# Side-chain requirements for a minibinder against a bacterial DUF3293 protein

The site on this bacterial DUF3293 domain-containing protein poses a problem of mixed chemistry. Aromatic and aliphatic side chains lie among hydroxyl groups, an amide and charges of both signs, so a binder must cover nonpolar surface without depriving the neighbouring polar groups of partners. All structures here are computed, and every statement about binding rests on a prediction of the interface, not a measurement.

Target sequence: MMNTIYLNTHFKSEANINDWPNDFAIITAYATTGEYWSEQQNKTADSALEGELKEHFNWVKRITGYSPQSGHSEPGWAVNSDWSQACDIGVQFKQDAIYYVSNNILTVSYCDERRKEVYVGKFLERLTHCGG

Starting design, an 89-residue minibinder: GLKEYKLPAEVAFAENVFVRADNGKGYFLIFVDEDGEVTVDLFKFKAKNKKQKAALKQFKKVVKELEKKKPDAKKVKKLIKKLEKILEQ

Modelled complex:
Amino acid sequence: MMNTIYLNTHFKSEANINDWPNDFAIITAYATTGEYWSEQQNKTADSALEGELKEHFNWVKRITGYSPQSGHSEPGWAVNSDWSQACDIGVQFKQDAIYYVSNNILTVSYCDERRKEVYVGKFLERLTHCGG
Amino acid sequence: GLKEYKLPAEVAFAENVFVRADNGKGYFLIFVDEDGEVTVDLFKFKAKNKKQKAALKQFKKVVKELEKKKPDAKKVKKLIKKLEKILEQ
């Protein structure tokens, strides 16, 4: 069973989404559910992820995942990788799961060998433009 | 390429269904929402092994049914379930 926390996630971004690609991944480096990392540990991992993504991909944007229920949020990165690459990066950065958008279809996938992909919702319906 | 279809809503799925195969050479996917709207995309997918060959064959059976004048939603559901089973092996 997919953890229901992953199925309720919404996103916010300051970026202009009109020029985003149709297919992209959303990946965080923050501590996974059930683990407690210091602010500095999370920030260090986030910076490492940013560097890794920008080294290999030519479209990388800041995006934040949040729970509408609890208000908990975690910064992450949208990146123009394919889905399989995103799962590999998730494993590299010790994530349980990554998100993927395919023509506005938002899914979440466990990064383990099963790589089970589950529908979450329409990405644009779960996106809040912030910072404006 | 991306293609869209509509199934009769009365018995279609009652839930959303998403299936993807992706092997670095390409991908295919099927999404069916609870209203019977279907999205299909096949992009450069080349089967690398027997499982992927079977999955691609099964994917093509799903598309063939979707392209009928009156697609049978129950048959599409069964064909997608078989595809899921192949991919989960």
């Amino acid at each position: 069973m997919m953890n229901t926390i992953y199925l309720n996630t919404h996103f916010k971004s300051e970026a202009n989404i009109n020029d985003w690609p149709n297919d992209f991944a959303i990946i965080t480096a923050y501590a996974t559910t059930g683990e407690y990392w210091s602010e500095q540990q999370n920030k260090t991992a986030d910076s490492a992820l940013e560097g890794e993504l920008k080294e290999h991909f030519n479209w990388v944007k800041r995006i934040t995942g949040y729970s509408p229920q609890s208000g908990h949020s975690e910064p992450g990165w949208a990146v123009n990788s394919d889905w399989s690459q995103a799962c590999d990066i998730g494993v590299q950065f010790k994530q349980d799961a990554i998100y993927y958008v395919s023509n506005n279809i938002l899914t979440v996938s466990y990064c383990d060998e099963r790589r089970k992909e589950v529908y979450v919702g329409k990405f644009l319906e779960r996106l809040t433009h912030c910072g404006g | 390429g991306l293609k869209e279809y509509k199934l009769p809503a009365e018995v279609a799925f009652a839930e959303n269904v998403f299936v993807r195969a992706d092997n670095g050479k390409g991908y295919f996917l099927i999404f069916v929402d609870e209203d019977g709207e279907v999205t299909v995309d096949l992009f450069k997918f080349k089967a690398k092994n027997k499982k992927q060959k079977a999955a691609l064959k099964q994917f093509k059976k799903v598309v063939k049914e979707l392209e009928k004048k009156k697609p049978d939603a129950k048959k599409v559901k069964k064909l997608i379930k078989k595809l899921e089973k192949i991919l989960e092996q």

The binder initially meets the target mainly through its strands. Its F18 and F31 flank target I105, while its R20 reaches target W83, S102 and E117. Each variant is built on, and compared with, the best design so far, called the incumbent. Mutations always refer to the binder.

## 1. N16->L + F31->K

The complex between the target and the N16->L + F31->K variant is predicted to be about as tight as the incumbent's. Loop residue 16 still rests on target Y119. On strand 3, K31 keeps the phenylalanine's contact with Y119 but leaves target I105 and K122.

The pose shifts: binder Y27 gains contact with target S102 and a hydrogen bond to N103, while binder D22, T39 and E88 lose their respective partners, W83, I105 and K116. These changes may offset one another. Neither mutation is carried forward.

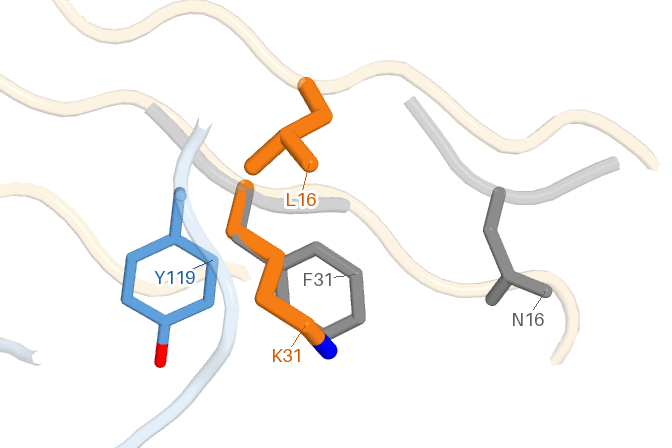
N16->L + F31->K near target Y119, with the old binder laid onto the new pose; old side chains are gray, new ones orange and target residues blue. Each close-up shows one of several predicted models, with close polar atoms joined by dashes; a bond that most other predictions lack is treated as absent in the text.

## 2. L2->S + F31->W

If L2->S + F31->W is introduced, binding is predicted to be poorer. In the incumbent, L2 on strand 1 lies against target N103, and F31 against target I105, Y119 and K122. Serine removes nonpolar surface and tryptophan adds bulk, but the variant cannot be placed reliably, and this pair alone does not separate their effects.

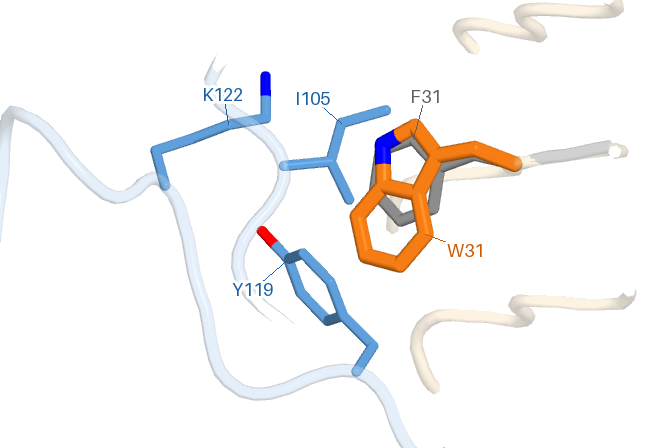
F31->W laid onto the earlier pose, beside target I105, Y119 and K122.

## 3. R20->Y

As a variant of the incumbent, R20->Y is a far weaker binder in the prediction. From strand 2, the arginine packs against target W83, hydrogen-bonds to S102 and forms a salt bridge with E117. Tyrosine offers a flat surface and a hydroxyl but no positive charge, which may explain why no dependable pose emerges.

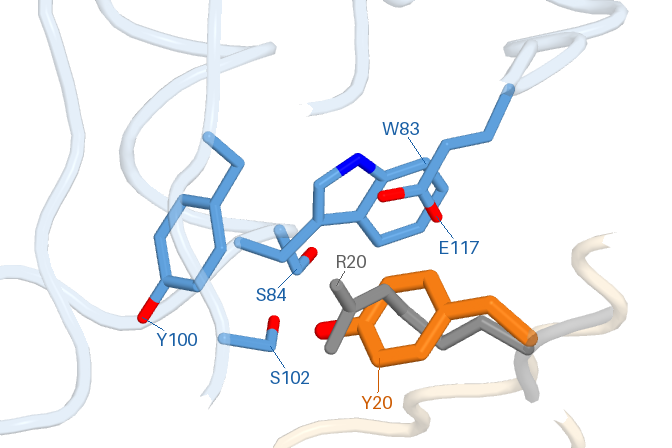
R20->Y laid onto the earlier pose, among target W83, Y100, S102 and E117.

## 4. F18->H + F31->Q

With F18->H + F31->Q on the binder, computed affinity falls sharply. F18, on strand 2, normally covers target I105, T107 and E117, and F31 also meets I105. Making both positions polar plausibly weakens the cover over this isoleucine, although the binding geometry is uncertain and neither mutation can be singled out.

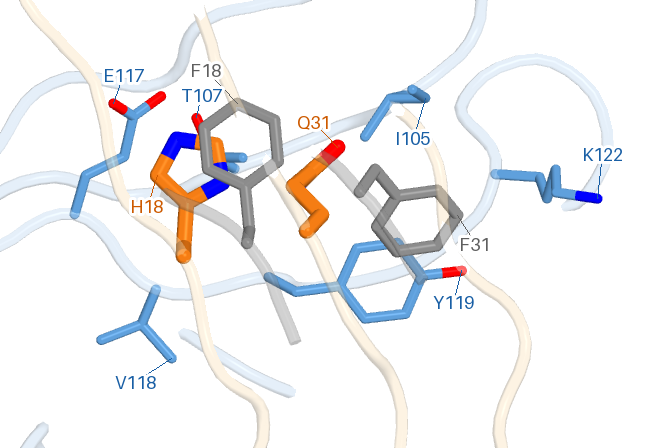
F18->H + F31->Q, with target I105, T107, E117, Y119 and K122.

## 5. F31->W

Carrying F31->W alone, the binder is expected to bind far worse than the incumbent. The larger indole may not fit where the phenyl ring sits among target I105, Y119 and K122, though no trustworthy pose is available to show this. Tryptophan thus suffices for a predicted loss; why the decline is milder alongside L2->S is unexplained.

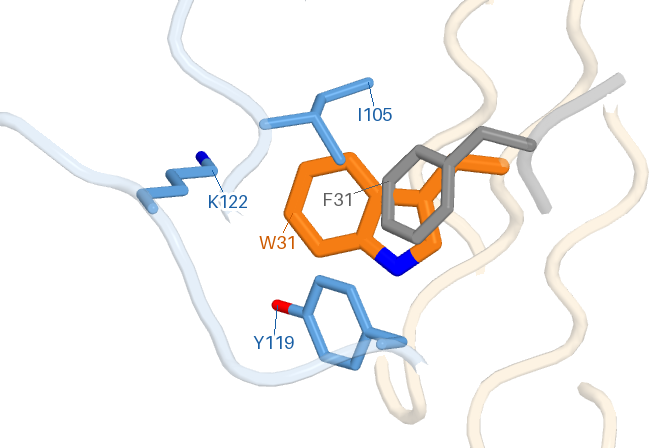
F31->W beside target I105, Y119 and K122.

## 6. R20->Q

Assessed computationally, R20->Q underperforms the incumbent by a wide margin. Glutamine can donate hydrogen bonds, but it is shorter than arginine and cannot form the salt bridge to target E117. The pose is left unresolved, suggesting that polarity alone is insufficient here.

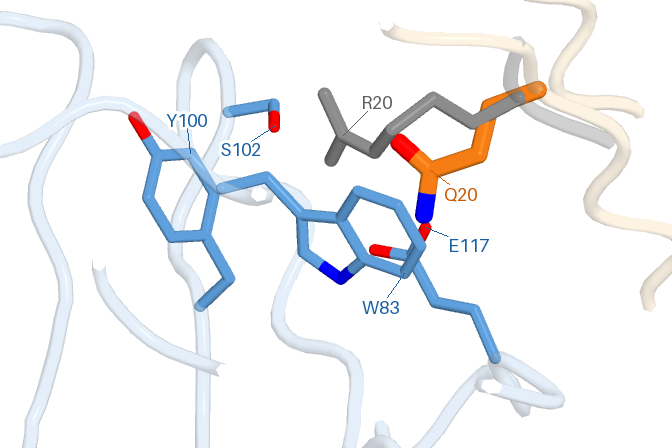
R20->Q laid onto the earlier pose, with target W83, Y100, S102 and E117.

## 7. R20->V

The modelled complex with R20->V is much less tight than the incumbent's. Valine suits a strand, but offers no side-chain partner for target S102 or E117 and little reach toward W83. Again no credible pose results. With aromatic, amide and aliphatic replacements all faring poorly, the position probably needs arginine's combination of length, charge and hydrogen bonding.

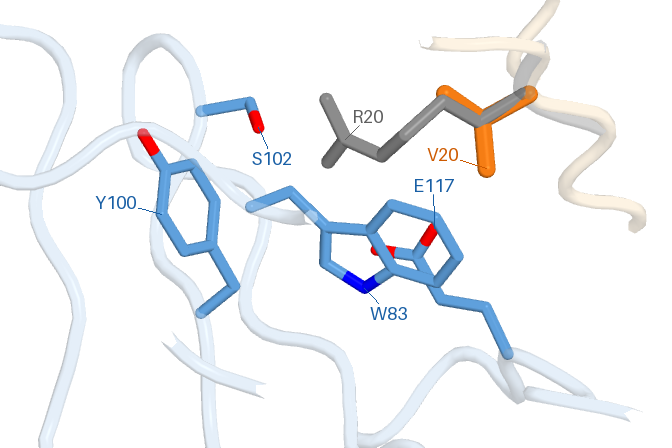
R20->V laid onto the earlier pose, facing target W83, Y100, S102 and E117.

## 8. F31->Y

If F31->Y is made, predicted binding is far poorer. Only a hydroxyl is added to the ring that lies against target I105, Y119 and K122, yet the placement becomes unreliable. As with tryptophan, an enlarged rigid side chain may be hard to accommodate, whereas the flexible lysine of variant 1 is tolerated with N16->L and a shifted pose.

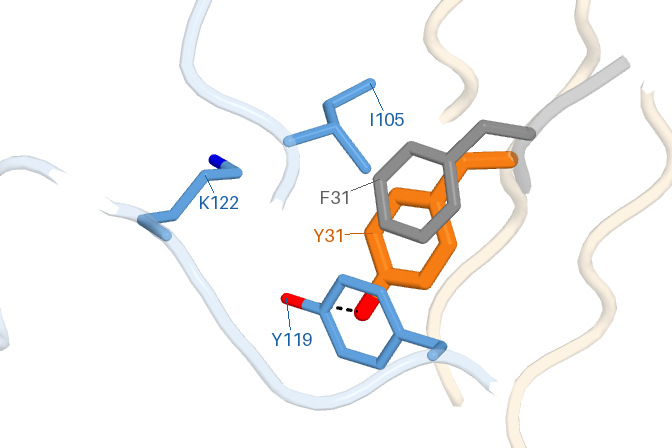
F31->Y next to target I105, Y119 and K122.

## 9. F18->G + R20->H

The F18->G + R20->H variant is computed to be a much weaker binder than the incumbent. Glycine removes the ring covering target I105 and T107, while the short, mostly neutral histidine is an unlikely substitute in the salt bridge to E117. Either change could account for the lack of a convincing pose.

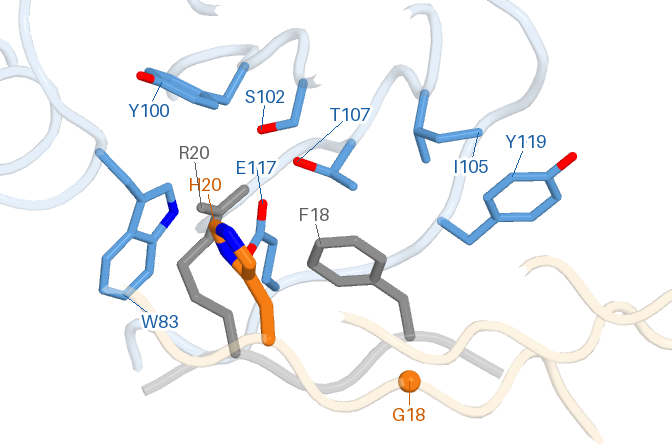
F18->G + R20->H, with target W83, S102, I105, T107 and E117.

## 10. N16->F

With N16->F, predicted affinity decreases relative to the incumbent. The loop asparagine touches target Y119, and a phenyl ring might in principle stack there, but no well-defined pose is obtained. Since leucine keeps this contact in variant 1, ring size or shape is a likelier difficulty than hydrophobicity.

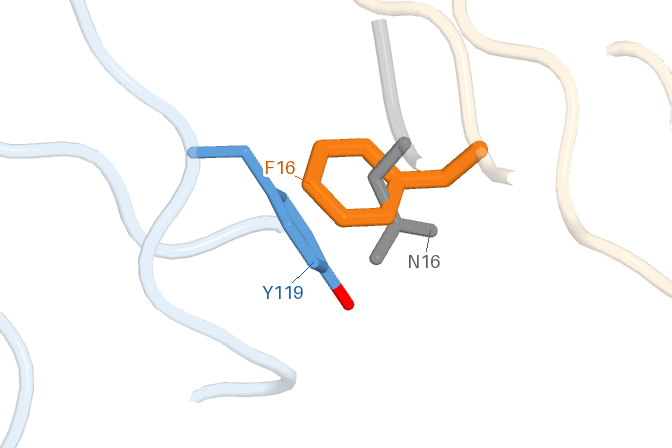
N16->F beside target Y119.

## 11. F18->Y

Carrying F18->Y, the binder is predicted to bind far worse than the incumbent. The original ring packs against target I105, T107 and E117. An added hydroxyl may crowd these residues or become buried without a suitable partner, although the uncertain pose leaves this an inference.

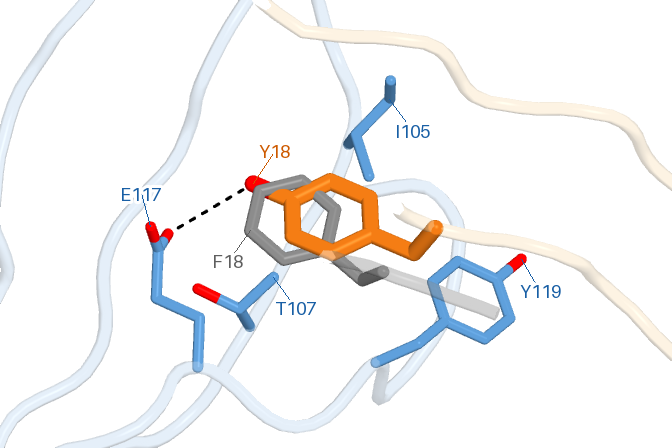
F18->Y among target I105, T107, E117 and Y119.

## 12. E37->T

In the calculation, E37->T outperforms the incumbent, and it is carried forward. Neither side chain at this strand 4 position makes a persistent contact with the target, and binder T39 loses its contact with target I105, so the contacts do not explain the gain. Threonine's preference for strands could help indirectly, as could the removal of a negative charge.

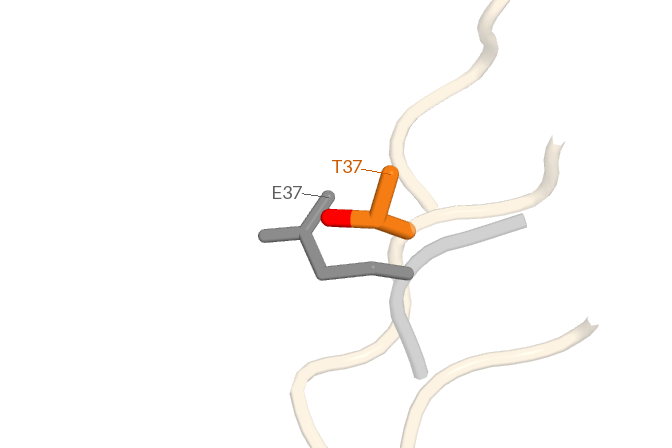
E37->T, with no target residue close enough to be drawn.

## 13. R20->Y + L29->H

The complex with R20->Y + L29->H is expected to be far less tight than that of the new incumbent. There, R20 retains its original partners and also packs against target Y100, while L29 on strand 3 only grazes target S102. The variant has no reliable pose. R20->Y is already damaging alone, so little can be inferred about histidine at 29.

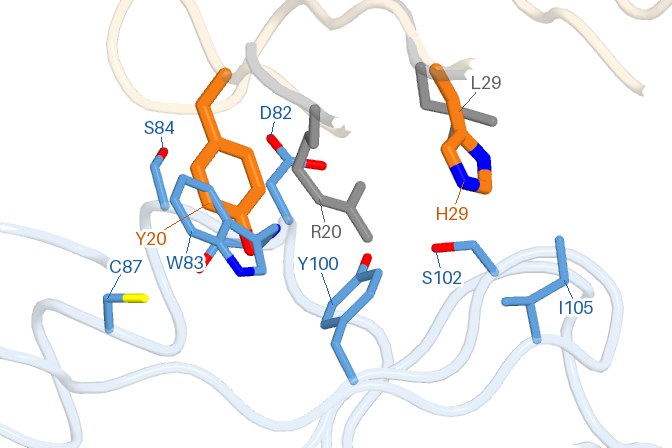
R20->Y + L29->H laid onto the earlier pose, near target W83, Y100, S102 and I105.

## 14. D33->N

If D33->N is made, binding is likely to be much poorer, according to the model. On strand 3 of the incumbent, D33 forms a salt bridge with target K122, whereas asparagine makes only marginal contact with that lysine. Binder D22 also comes close to the like-charged target D82. Because the amide nearly preserves aspartate's shape, the lost charge is the most plausible cause.

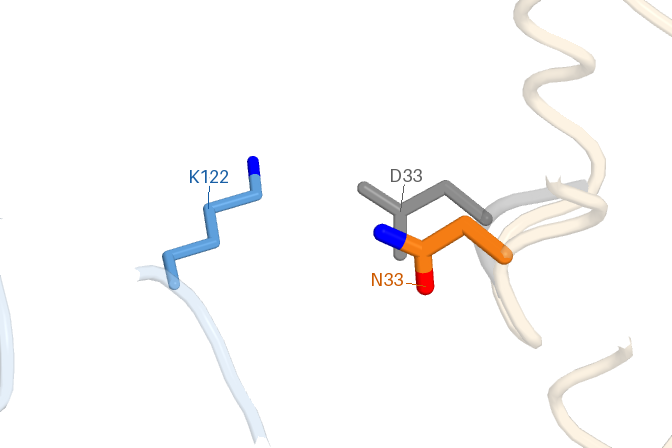
D33->N opposite target K122.

## 15. L42->T + F43->K

As a variant of the incumbent, L42->T + F43->K is a stronger predicted binder, and both mutations join E37->T. Neither strand 4 position engages the target consistently, before or after, but neighbouring binder D41 gains a hydrogen bond to target N103. A small adjustment of the strand may be responsible, and the lysine might complement the nearby acidic target D82. Neither mutation can be credited separately.

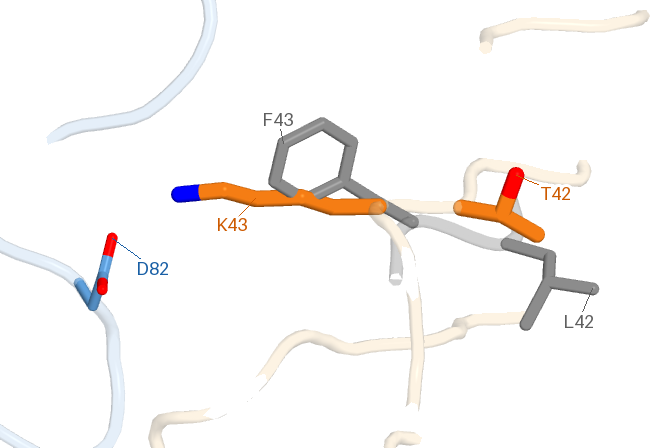
L42->T + F43->K, with target D82.

## 16. F31->V + D33->Q

With F31->V + D33->Q, modelled affinity drops far below the incumbent's. Valine retains target Y119 but loses I105 and K122, and glutamine rests on Y119 in place of the salt bridge to K122. Binder F18 also leaves target I105, and R20 leaves Y100.

New contacts appear, including a salt bridge from binder E4 to target K122 and packing of binder L29 on I105 and D41 on N103, but they apparently do not compensate. The result agrees with a need for charge at 33, without isolating it.

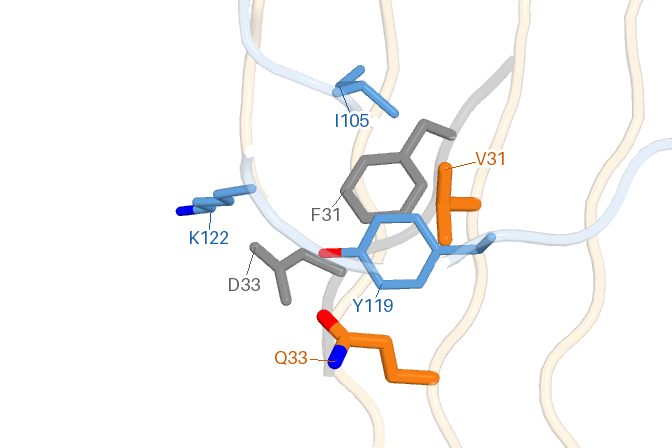
F31->V + D33->Q, with target I105, Y119 and K122.

## 17. L29->Y

Carrying L29->Y, the binder is predicted to bind better than the incumbent, and the mutation is kept. Where leucine scarcely reaches target S102, tyrosine packs against it and hydrogen-bonds to N103. Binder D22 also gains a hydrogen bond to the backbone of target W83. The longer side chain appears to fill unused space while presenting a polar group to a polar loop.

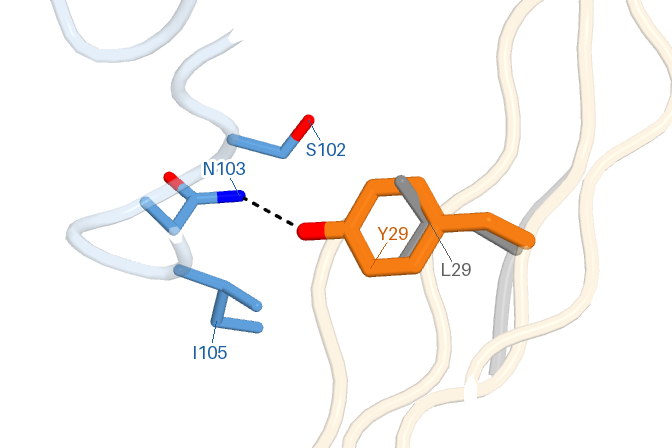
L29->Y beside target S102, N103 and I105.

## The resulting design and the demands of the site

The best design combines L29->Y + E37->T + L42->T + F43->K. Its interface is modelled with confidence, and its predicted binding is far better than that of the starting design.

Final sequence: GLKEYKLPAEVAFAENVFVRADNGKGYFYIFVDEDGTVTVDTKKFKAKNKKQKAALKQFKKVVKELEKKKPDAKKVKKLIKKLEKILEQ

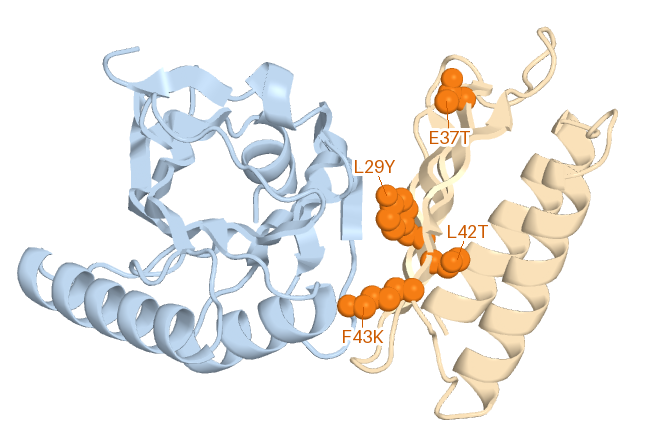
The final complex, with the target pale blue, the binder pale orange and side chains that differ from the start as orange spheres.

The predictions favor an interface carried by binder strands 2 and 3. Phenylalanines at 18 and 31 cover target I105 and its neighbours. Arginine at 20 pairs with target E117, hydrogen-bonds to S102 and packs against W83 and Y100. Aspartate at 33 complements target K122, and tyrosine at 29 engages S102 and N103.

Around these, binder L2, N16, D22, T39 and E88 meet target N103, Y119, W83, I105 and K116, respectively, with the T39 contact restored in the final model. Binder D41 no longer shows its hydrogen bond to N103 and lies near target D23, a possible repulsion that remains untested.

The predictions disfavor replacing R20, neutralizing D33, enlarging either phenylalanine or placing a phenyl ring at 16. They favor keeping the closely fitted rings and charge pairs, extending position 29 toward the target's polar loop, and placing threonine at 37 and the threonine-lysine pair at 42 and 43, where the benefit appears to be indirect.